# Reading the surface of HypA with a minibinder

A lone tyrosine stands out on one face of HypA, a hydrogenase maturation factor from Cohaesibacter. It belongs to a helix that runs beside an exposed strand, and together they form the site for an 80-residue minibinder.

Target sequence: MHELSLCQSLIQLTERIANSYNASKVIGVTVEMGTAVAIEEDTFRFCFDAVANDTIADGSKLTIEWIRLKLQCQLCGNSYHPTSPVIPEPCPQCGSFDTKCLSGREFTVKHIEVEEKAKEIELH

Starting binder: MARRRRRRIEISPEDQGLLQIGFDFIQFLAYIEDFEDEEEPLRAWEEFKEFARRRLPDAEELLRSLEEEFQDFLREFRAR

Backbone model:
């Protein structure tokens, strides 16, 4: 299942980074996800919670920031947001189907939020 | 009582590149899952590694780890 494997990779990266900051807990993970990525959101959220269980990210909040599909026509240079990620559309300016994807296929971790262990002496 | 601080950690471009290769690998496995000839996955794996190396020259440690996962995939593939 694509969603499960993506969550495993996401949690592994999150743990590595949290551990390098000596964090006690991961409280949030924010990802950027393109609208053209073939991911079922509800399934991904379920997988995230399941994979995070018993890790430093247990109970953390998953925030998904959607990125619109954006294409650039290679014939005329026009950039536009198609109305469908599935149904091909010609360039609205010149009618060409020769396009390049500028955004909307990303799956990246934007940032994570952690709780650090407080050092008693340093807080005086 | 000890105070707990919350901190936002930005993911470095290098870590972003490594993560993207990992996601590409997952999509790669889904792509080859329906192949019937076990030599086709092997050829596709060599092509995947070449693409990953072009994208991120420092990807060798990640690719070594992914090789182990690919071998696990092949064992299950052959068992069907």
């Amino acid at each position: 299942m694509h969603e499960l494997s993506l969550c495993q990779s996401l949690i592994q990266l999150t743990e590595r980074i949290a551990n390098s900051y000596n964090a006690s807990k991961v409280i949030g993970v924010t990802v950027e996800m393109g609208t053209a990525v073939a991911i079922e959101e509800d399934t991904f959220r379920f997988c995230f919670d399941a994979v995070a269980n018993d890790t430093i990210a247990d109970g953390s909040k998953l925030t998904i920031e959607w990125i619109r599909l954006k294409l650039q026509c290679q014939l005329c240079g026009n950039s536009y947001h198609p109305t469908s990620p599935v149904i091909p559309e010609p360039c609205p300016q010149c009618g060409s189907f020769d396009t390049k994807c500028l955004s909307g296929r990303e799956f990246t971790v934007k940032h994570i939020e952690v709780e650090e262990k407080a050092k008693e002496i340093e807080l005086h | 009582m000890a105070r707990r601080r919350r901190r936002r950690i930005e993911i470095s471009p290098e870590d972003q590149g490594l993560l993207q290769i990992g996601f590409d690998f997952i999509q790669f496995l889904a792509y080859i899952e329906d192949f019937e000839d076990e030599e086709e996955p092997l050829r596709a794996w060599e092509e995947f590694k070449e693409f990953a190396r072009r994208r991120l020259p420092d990807a060798e440690e990640l690719l070594r780890s992914l090789e182990e996962e690919f071998q696990d995939f092949l064992r299950e593939f052959r068992a069907r």

The starting binder pairs a strand with the target's strand at I112 and V114, and lays its first helix across target L6, L13, F107 and V109. Each mutant is made from the best design so far, the incumbent, and compared with it. All structures and binding effects here are computed, not measured.

## 1. R3K

Judged against the incumbent, R3K confers no predicted change in binding. This loop arginine only grazes target A118, and lysine grazes A118 and K119. The swap keeps the positive charge at the fringe of the interface. The starting design stays.

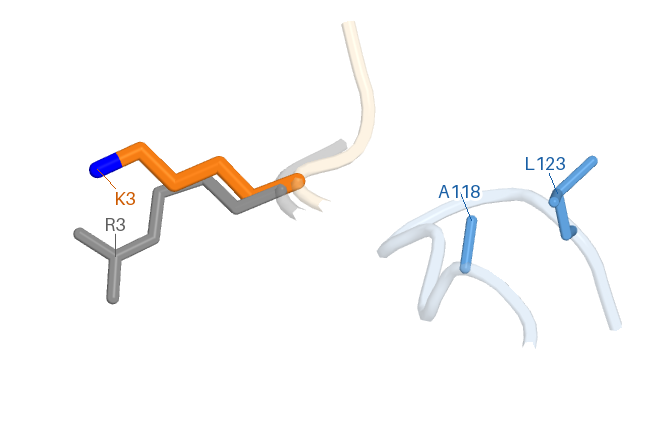
R3K near target A118 and L123, with the old side chain in gray, the new one in orange and target residues in blue. In every panel, a dashed line is a polar contact in that particular model; the discussion ignores those that don't recur across predictions.

## 2. R7V and L19H

The modelled grip of the R7V/L19H variant neither tightens nor loosens. On the binder's strand, valine gives up arginine's contact with target Y21 and its salt bridge to E116, but keeps the backbone hydrogen bond to V114. In the first helix, histidine trades contact with target S9 for a hydrogen bond to the F107 backbone. Neither substitution is kept.

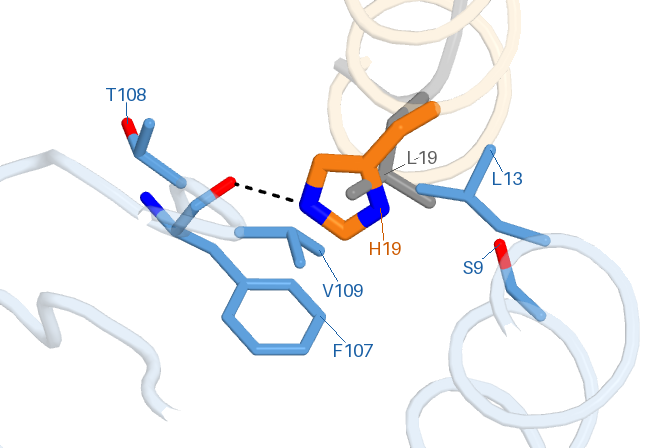
L19H among target S9, L13, F107, T108 and V109.

## 3. L19A and I26V

When L19A and I26V are introduced, the predicted complex is no different. Both shorten side chains on the first helix. Leucine's contacts with target S9, L13 and V109 dwindle to a brush with L13, and valine hardly reaches target S5. That bulk appears dispensable here, and the incumbent stands.

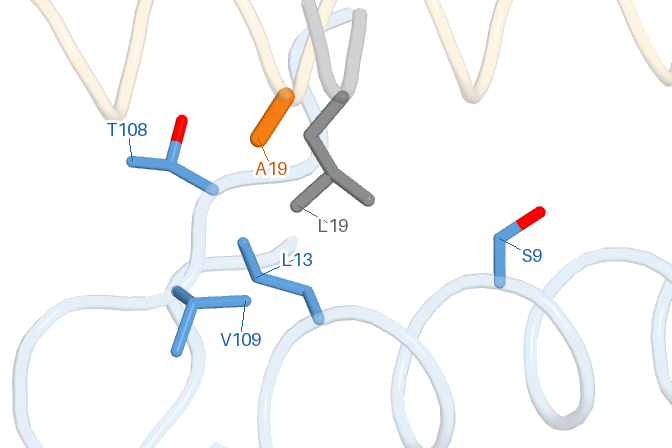
L19A with target S9, L13, T108 and V109.

## 4. I9R

If the binder takes on I9R, its engagement will likely be preserved. The strand isoleucine nestles among target I17, Y21, I112 and V114. Arginine retains Y21 and the backbone bond to I112, and adds a salt bridge to E116, which may offset the lost hydrophobic contact. It is not adopted.

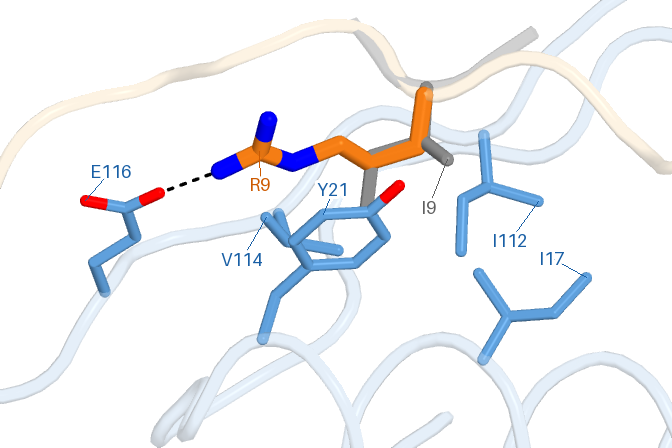
I9R beside target I17, Y21, I112, V114 and E116.

## 5. L19A and E68A

The L19A/E68A pair is predicted to be affinity-neutral. Alanine at binder position 19 again makes only glancing contact, now with target L13, F107 and V109. Position 68, in the third helix, has no lasting contact as either residue. The starting design remains the incumbent.

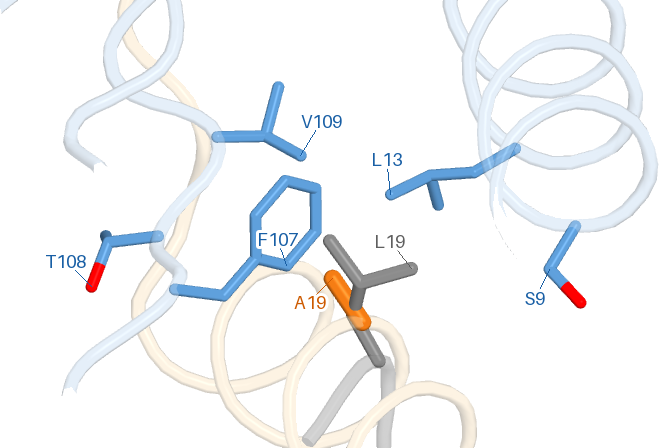
L19A near target S9, L13, F107, T108 and V109.

## 6. L66F

Against the incumbent, L66F confers greatly improved predicted binding. The leucine, in the third helix, has no steady partner, whereas phenylalanine reaches target S5. Binder F25 also meets S5, and binder L18 settles against target Q12 and L13, although binder D15 loses its salt bridge to target R16. The larger ring seems to reseat the binder along the target's helix. L66F is carried forward.

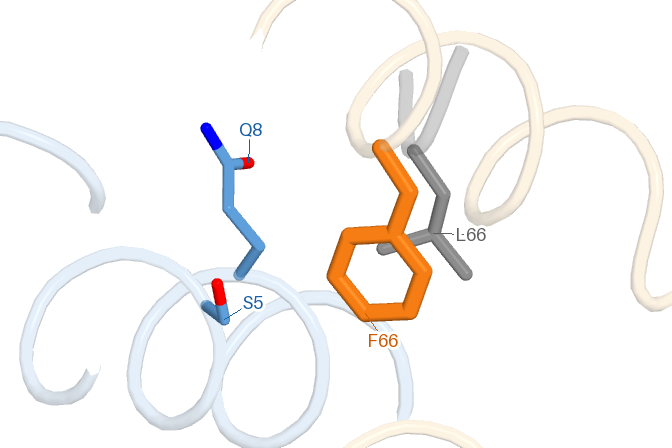
L66F by target S5 and Q8, with the old binder superimposed on the new pose.

## 7. R7P

The computed grip of the R7P variant holds level. Proline loses contact with target Y21 and the salt bridge to E116, but lies against V114 and E116. The backbone bond to V114 survives, presumably through proline's carbonyl, since it has no amide hydrogen to donate. The incumbent is unchanged.

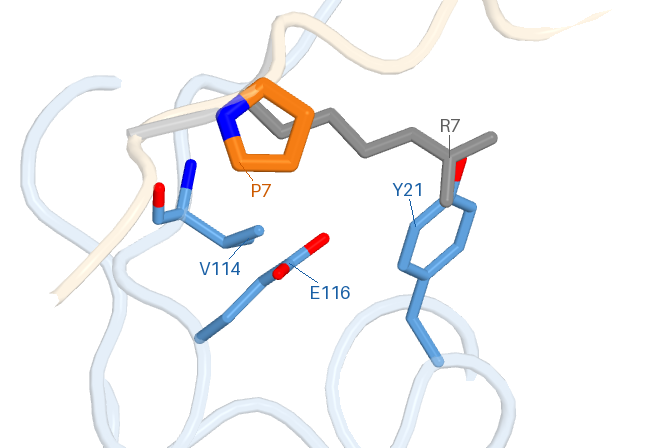
R7P with target Y21, V114 and E116.

## 8. R5G and E69N

With R5G and E69N introduced, the predicted complex is tighter. Glycine keeps the loop's backbone bond to target E116. In the third helix, glutamate touches target L4 and hydrogen-bonds to S5, while asparagine bonds to both S5 and Q8. A short, neutral amide may suit these polar partners, though its effect cannot be separated from the glycine's. Both substitutions join the incumbent.

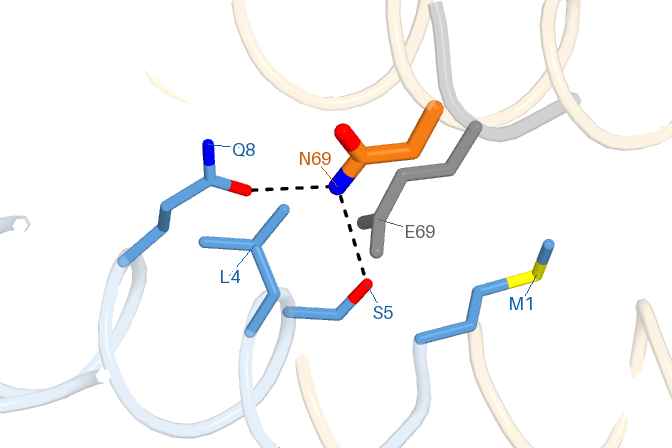
E69N alongside target M1, L4, S5 and Q8.

## 9. I9F and E61Y

If the binder takes on I9F and E61Y, its engagement will likely be severely impaired. Before the change, binder I9 rests on target Y21, I112 and V114, and binder E61 lies against target Q12, close to the like-charged E15. Afterward the binder cannot be placed reliably, leaving no new contacts to interpret. Either ring might be too bulky, and both are dropped.

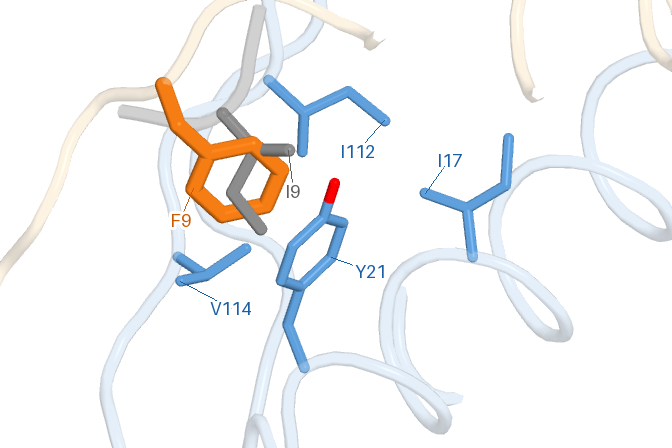
I9F with target I17, Y21, I112 and V114.

## 10. G22D

For the binder in complex with HypA, G22D is predicted to reduce affinity. This first-helix glycine sits just within reach of target L6 and S9. Aspartate hydrogen-bonds to target S5 and S9, but binder L18 loses target Q12 and binder Q16 loses target T108. Fitting a charged group between the helices probably costs more than the new bonds repay. Glycine stays.

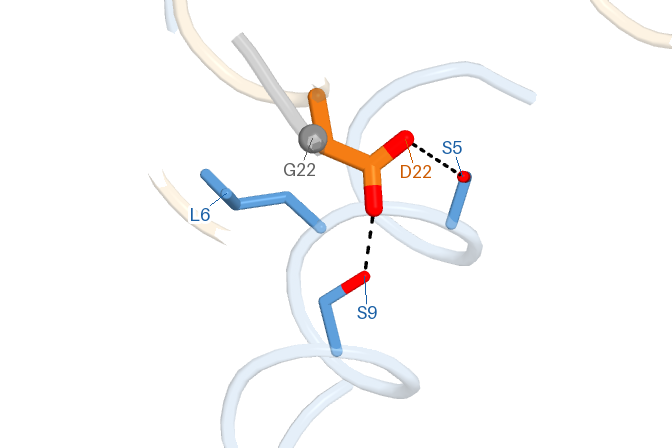
G22D facing target S5, L6 and S9.

## 11. I26V and S65D

Compared with the incumbent, I26V with S65D confers sharply diminished predicted binding. Valine keeps isoleucine's contacts with target H2 and L6. Aspartate, in the third helix, keeps serine's hydrogen bond to target Q12 and also touches Q8, but binder D58 parts from target R16. Since I26V was tolerated in mutant 3, the new charge is the likelier cause, though it is not tested alone. The pair is discarded.

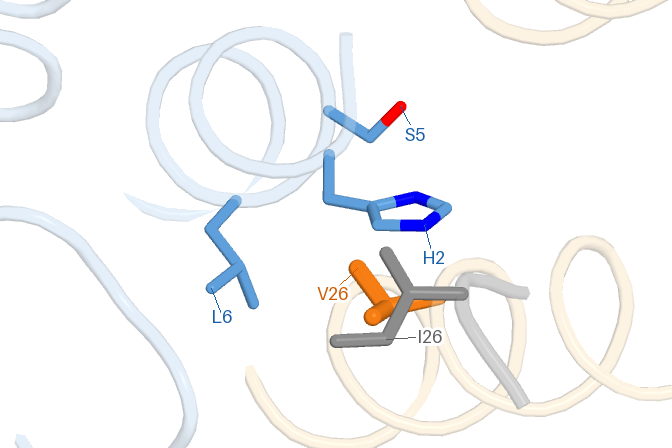
I26V next to target H2, S5 and L6.

## 12. Q16R and L19I

The modelled grip of the Q16R/L19I variant loosens greatly. Binder Q16, in the first helix, hydrogen-bonds to the backbone of target V109. Arginine abandons that bond and reaches toward target K110 and a salt bridge with E32. Isoleucine at 19 exchanges target L10 and L13 for I17, and binder L18 comes away from the target's helix. Position 19 has accepted other residues, so suspicion leans toward the arginine. Neither is kept.

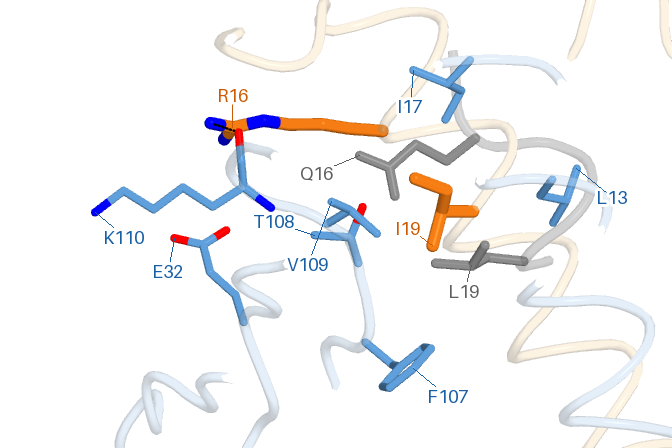
Q16R and L19I amid target L13, I17, E32, F107, T108, V109 and K110.

## 13. E10Y and L19V

When E10Y and L19V are introduced, the predicted complex is about as tight as before. On the strand, tyrosine leans on target H111 just as glutamate does. Valine retains leucine's contacts with target L10, L13, F107 and V109, losing T108. Similar contacts give a similar result, and the incumbent holds.

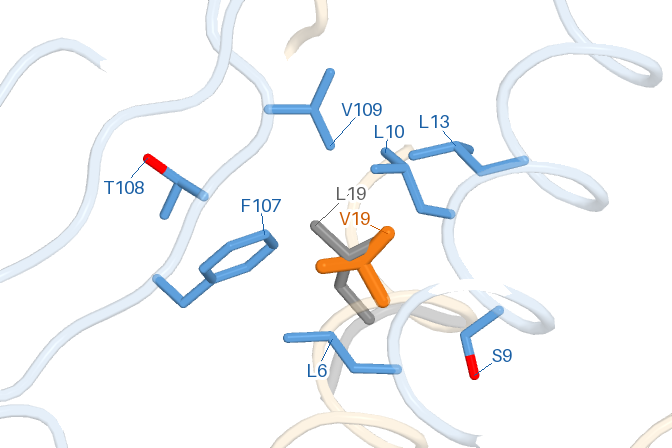
L19V surrounded by target L6, S9, L10, L13, F107, T108 and V109.

## 14. Q16N and L19A

If the binder takes on Q16N and L19A, its engagement will likely be enhanced. Asparagine, one carbon shorter than glutamine, still touches target T108 and V109 and bonds to the V109 backbone. Alanine retains only target F107. Meanwhile binder Q20 gains a bond to the F107 backbone, and binder F23 reaches target R105 and E106. Shorter side chains may let the helix sit closer to the target's strand. Both are carried forward.

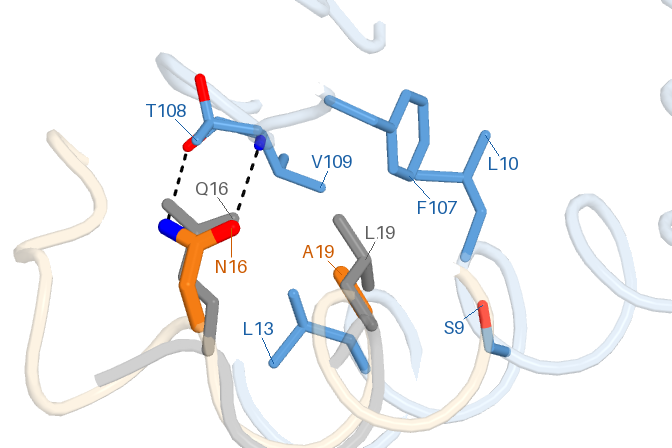
Q16N and L19A with target S9, L10, L13, F107, T108 and V109.

## 15. R7P and N16Q

The R7P/N16Q pair is predicted to reduce affinity steeply. Proline again trades target Y21 for contact with V114 and E116. Glutamine keeps the bond to the target V109 backbone, but binder F23 loses target E106 and binder D58 loses target R16. R7P alone was neutral in mutant 7, which suggests that the longer amide fits this incumbent poorly. The pair is rejected.

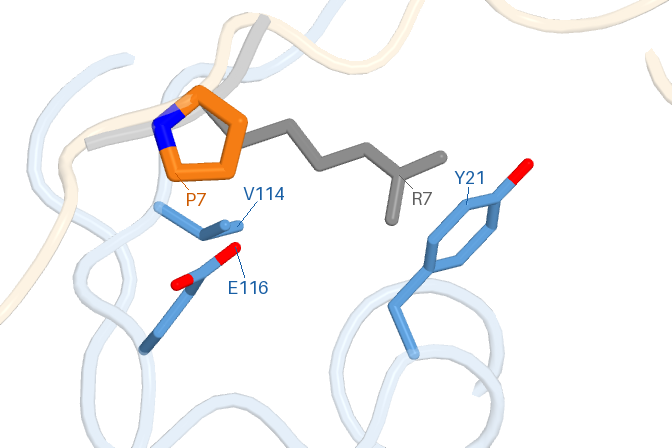
R7P near target Y21, V114 and E116.

## 16. G22D

Judged against the current incumbent, G22D confers much weaker predicted binding. Where glycine skims target L6 and S9, aspartate only skims S9, without the hydrogen bonds of mutant 10. Binder L18 loses target Q12 and L13, and binder I9 loses target I17. The side chain again appears to disturb how the helices meet, so glycine remains.

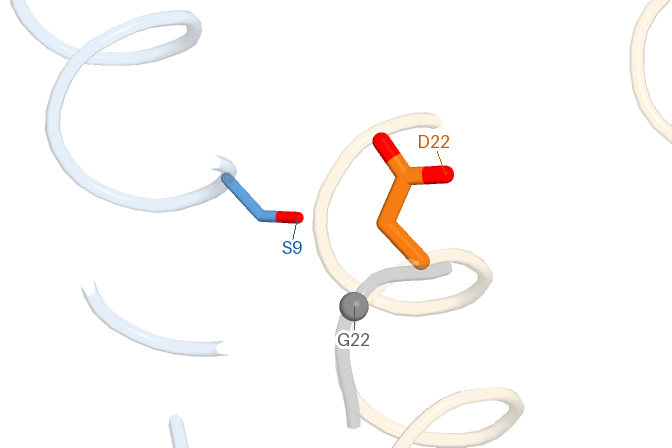
G22D opposite target S9.

## 17. I9A and N16Q

The predicted grip of the I9A/N16Q variant loosens markedly. Alanine keeps target Y21 and the backbone bond to I112, but loses side-chain contact with I17, I112 and V114. Glutamine holds target V109 and lets go of T108. Binder I11 also loses its backbone bond to target K110. N16Q features in the drop in mutant 15 too, so alanine's share is uncertain. Neither is adopted.

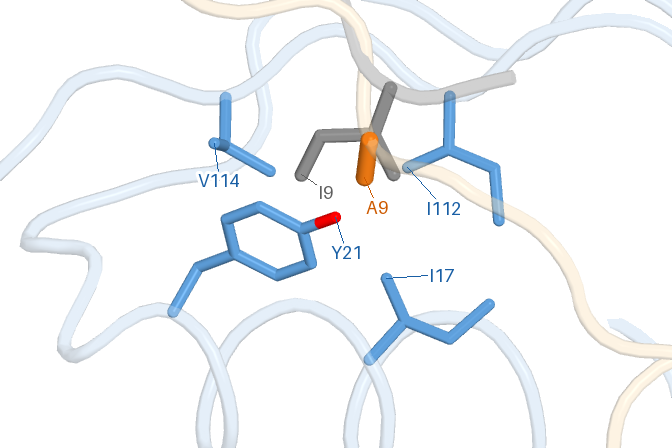
I9A with target I17, Y21, I112 and V114.

## 18. R7P and A30R

With R7P and A30R in place, the modelled complex is no different in strength. Proline touches target Y21, V114 and E116 and keeps the backbone bond. In the first helix, alanine only brushes target H2, whereas arginine rests on it and bonds to the backbones of V37 and A38. Binder F23 loses target R105 and E106, perhaps cancelling the gain. The incumbent stays.

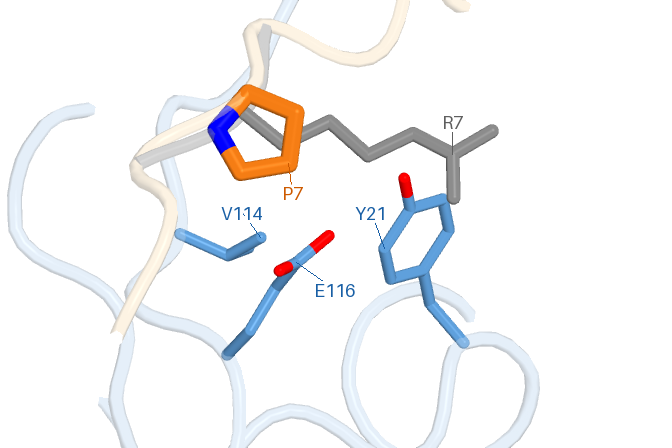
R7P against target Y21, V114 and E116.

## What HypA asks of a binder

The best design is mutant 14, carrying R5G, Q16N, L19A, L66F and E69N. It is predicted to bind far better than the start, with a confidently modelled interface.

Final binder: MARRGRRRIEISPEDNGLAQIGFDFIQFLAYIEDFEDEEEPLRAWEEFKEFARRRLPDAEELLRSFEENFQDFLREFRAR

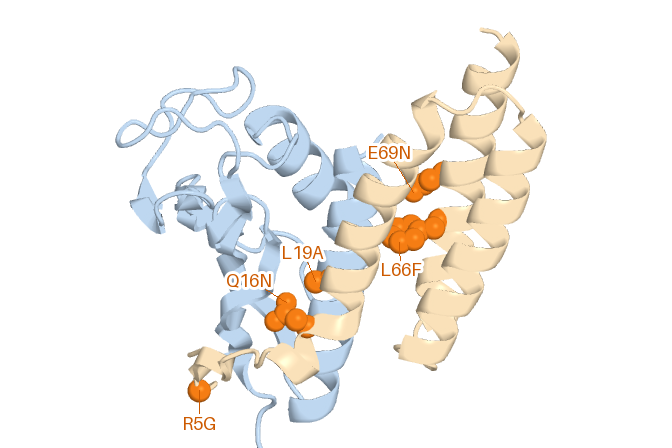
The final complex, with the target in pale blue, the binder in pale orange and side chains that differ from the start as orange spheres.

The predictions favor a binder strand paired by backbone bonds with target K110, I112 and V114. Binder I9 fills the hydrophobic patch beside target Y21. Arginine is tolerated there in the starting design, while alanine and phenylalanine appear only in much weaker double mutants. Binder positions 7 and 10 seem permissive.

In the first helix, they favor a short amide at 16, bonded to the target V109 backbone, alongside alanine at 19 and glycine at 22. Binder L18 and F23 supply hydrophobic contact with target L13, L6 and F107. In the third helix, the clearest single gain is the aromatic F66 against target S5, with the neutral N69 bonding to S5 and Q8 nearby.

The predictions argue against aspartate at binder position 22 and, less directly, against aspartate at 65 or a long side chain at 16. Added hydrogen bonds and salt bridges seem to be worth little if they unsettle the binder's helices.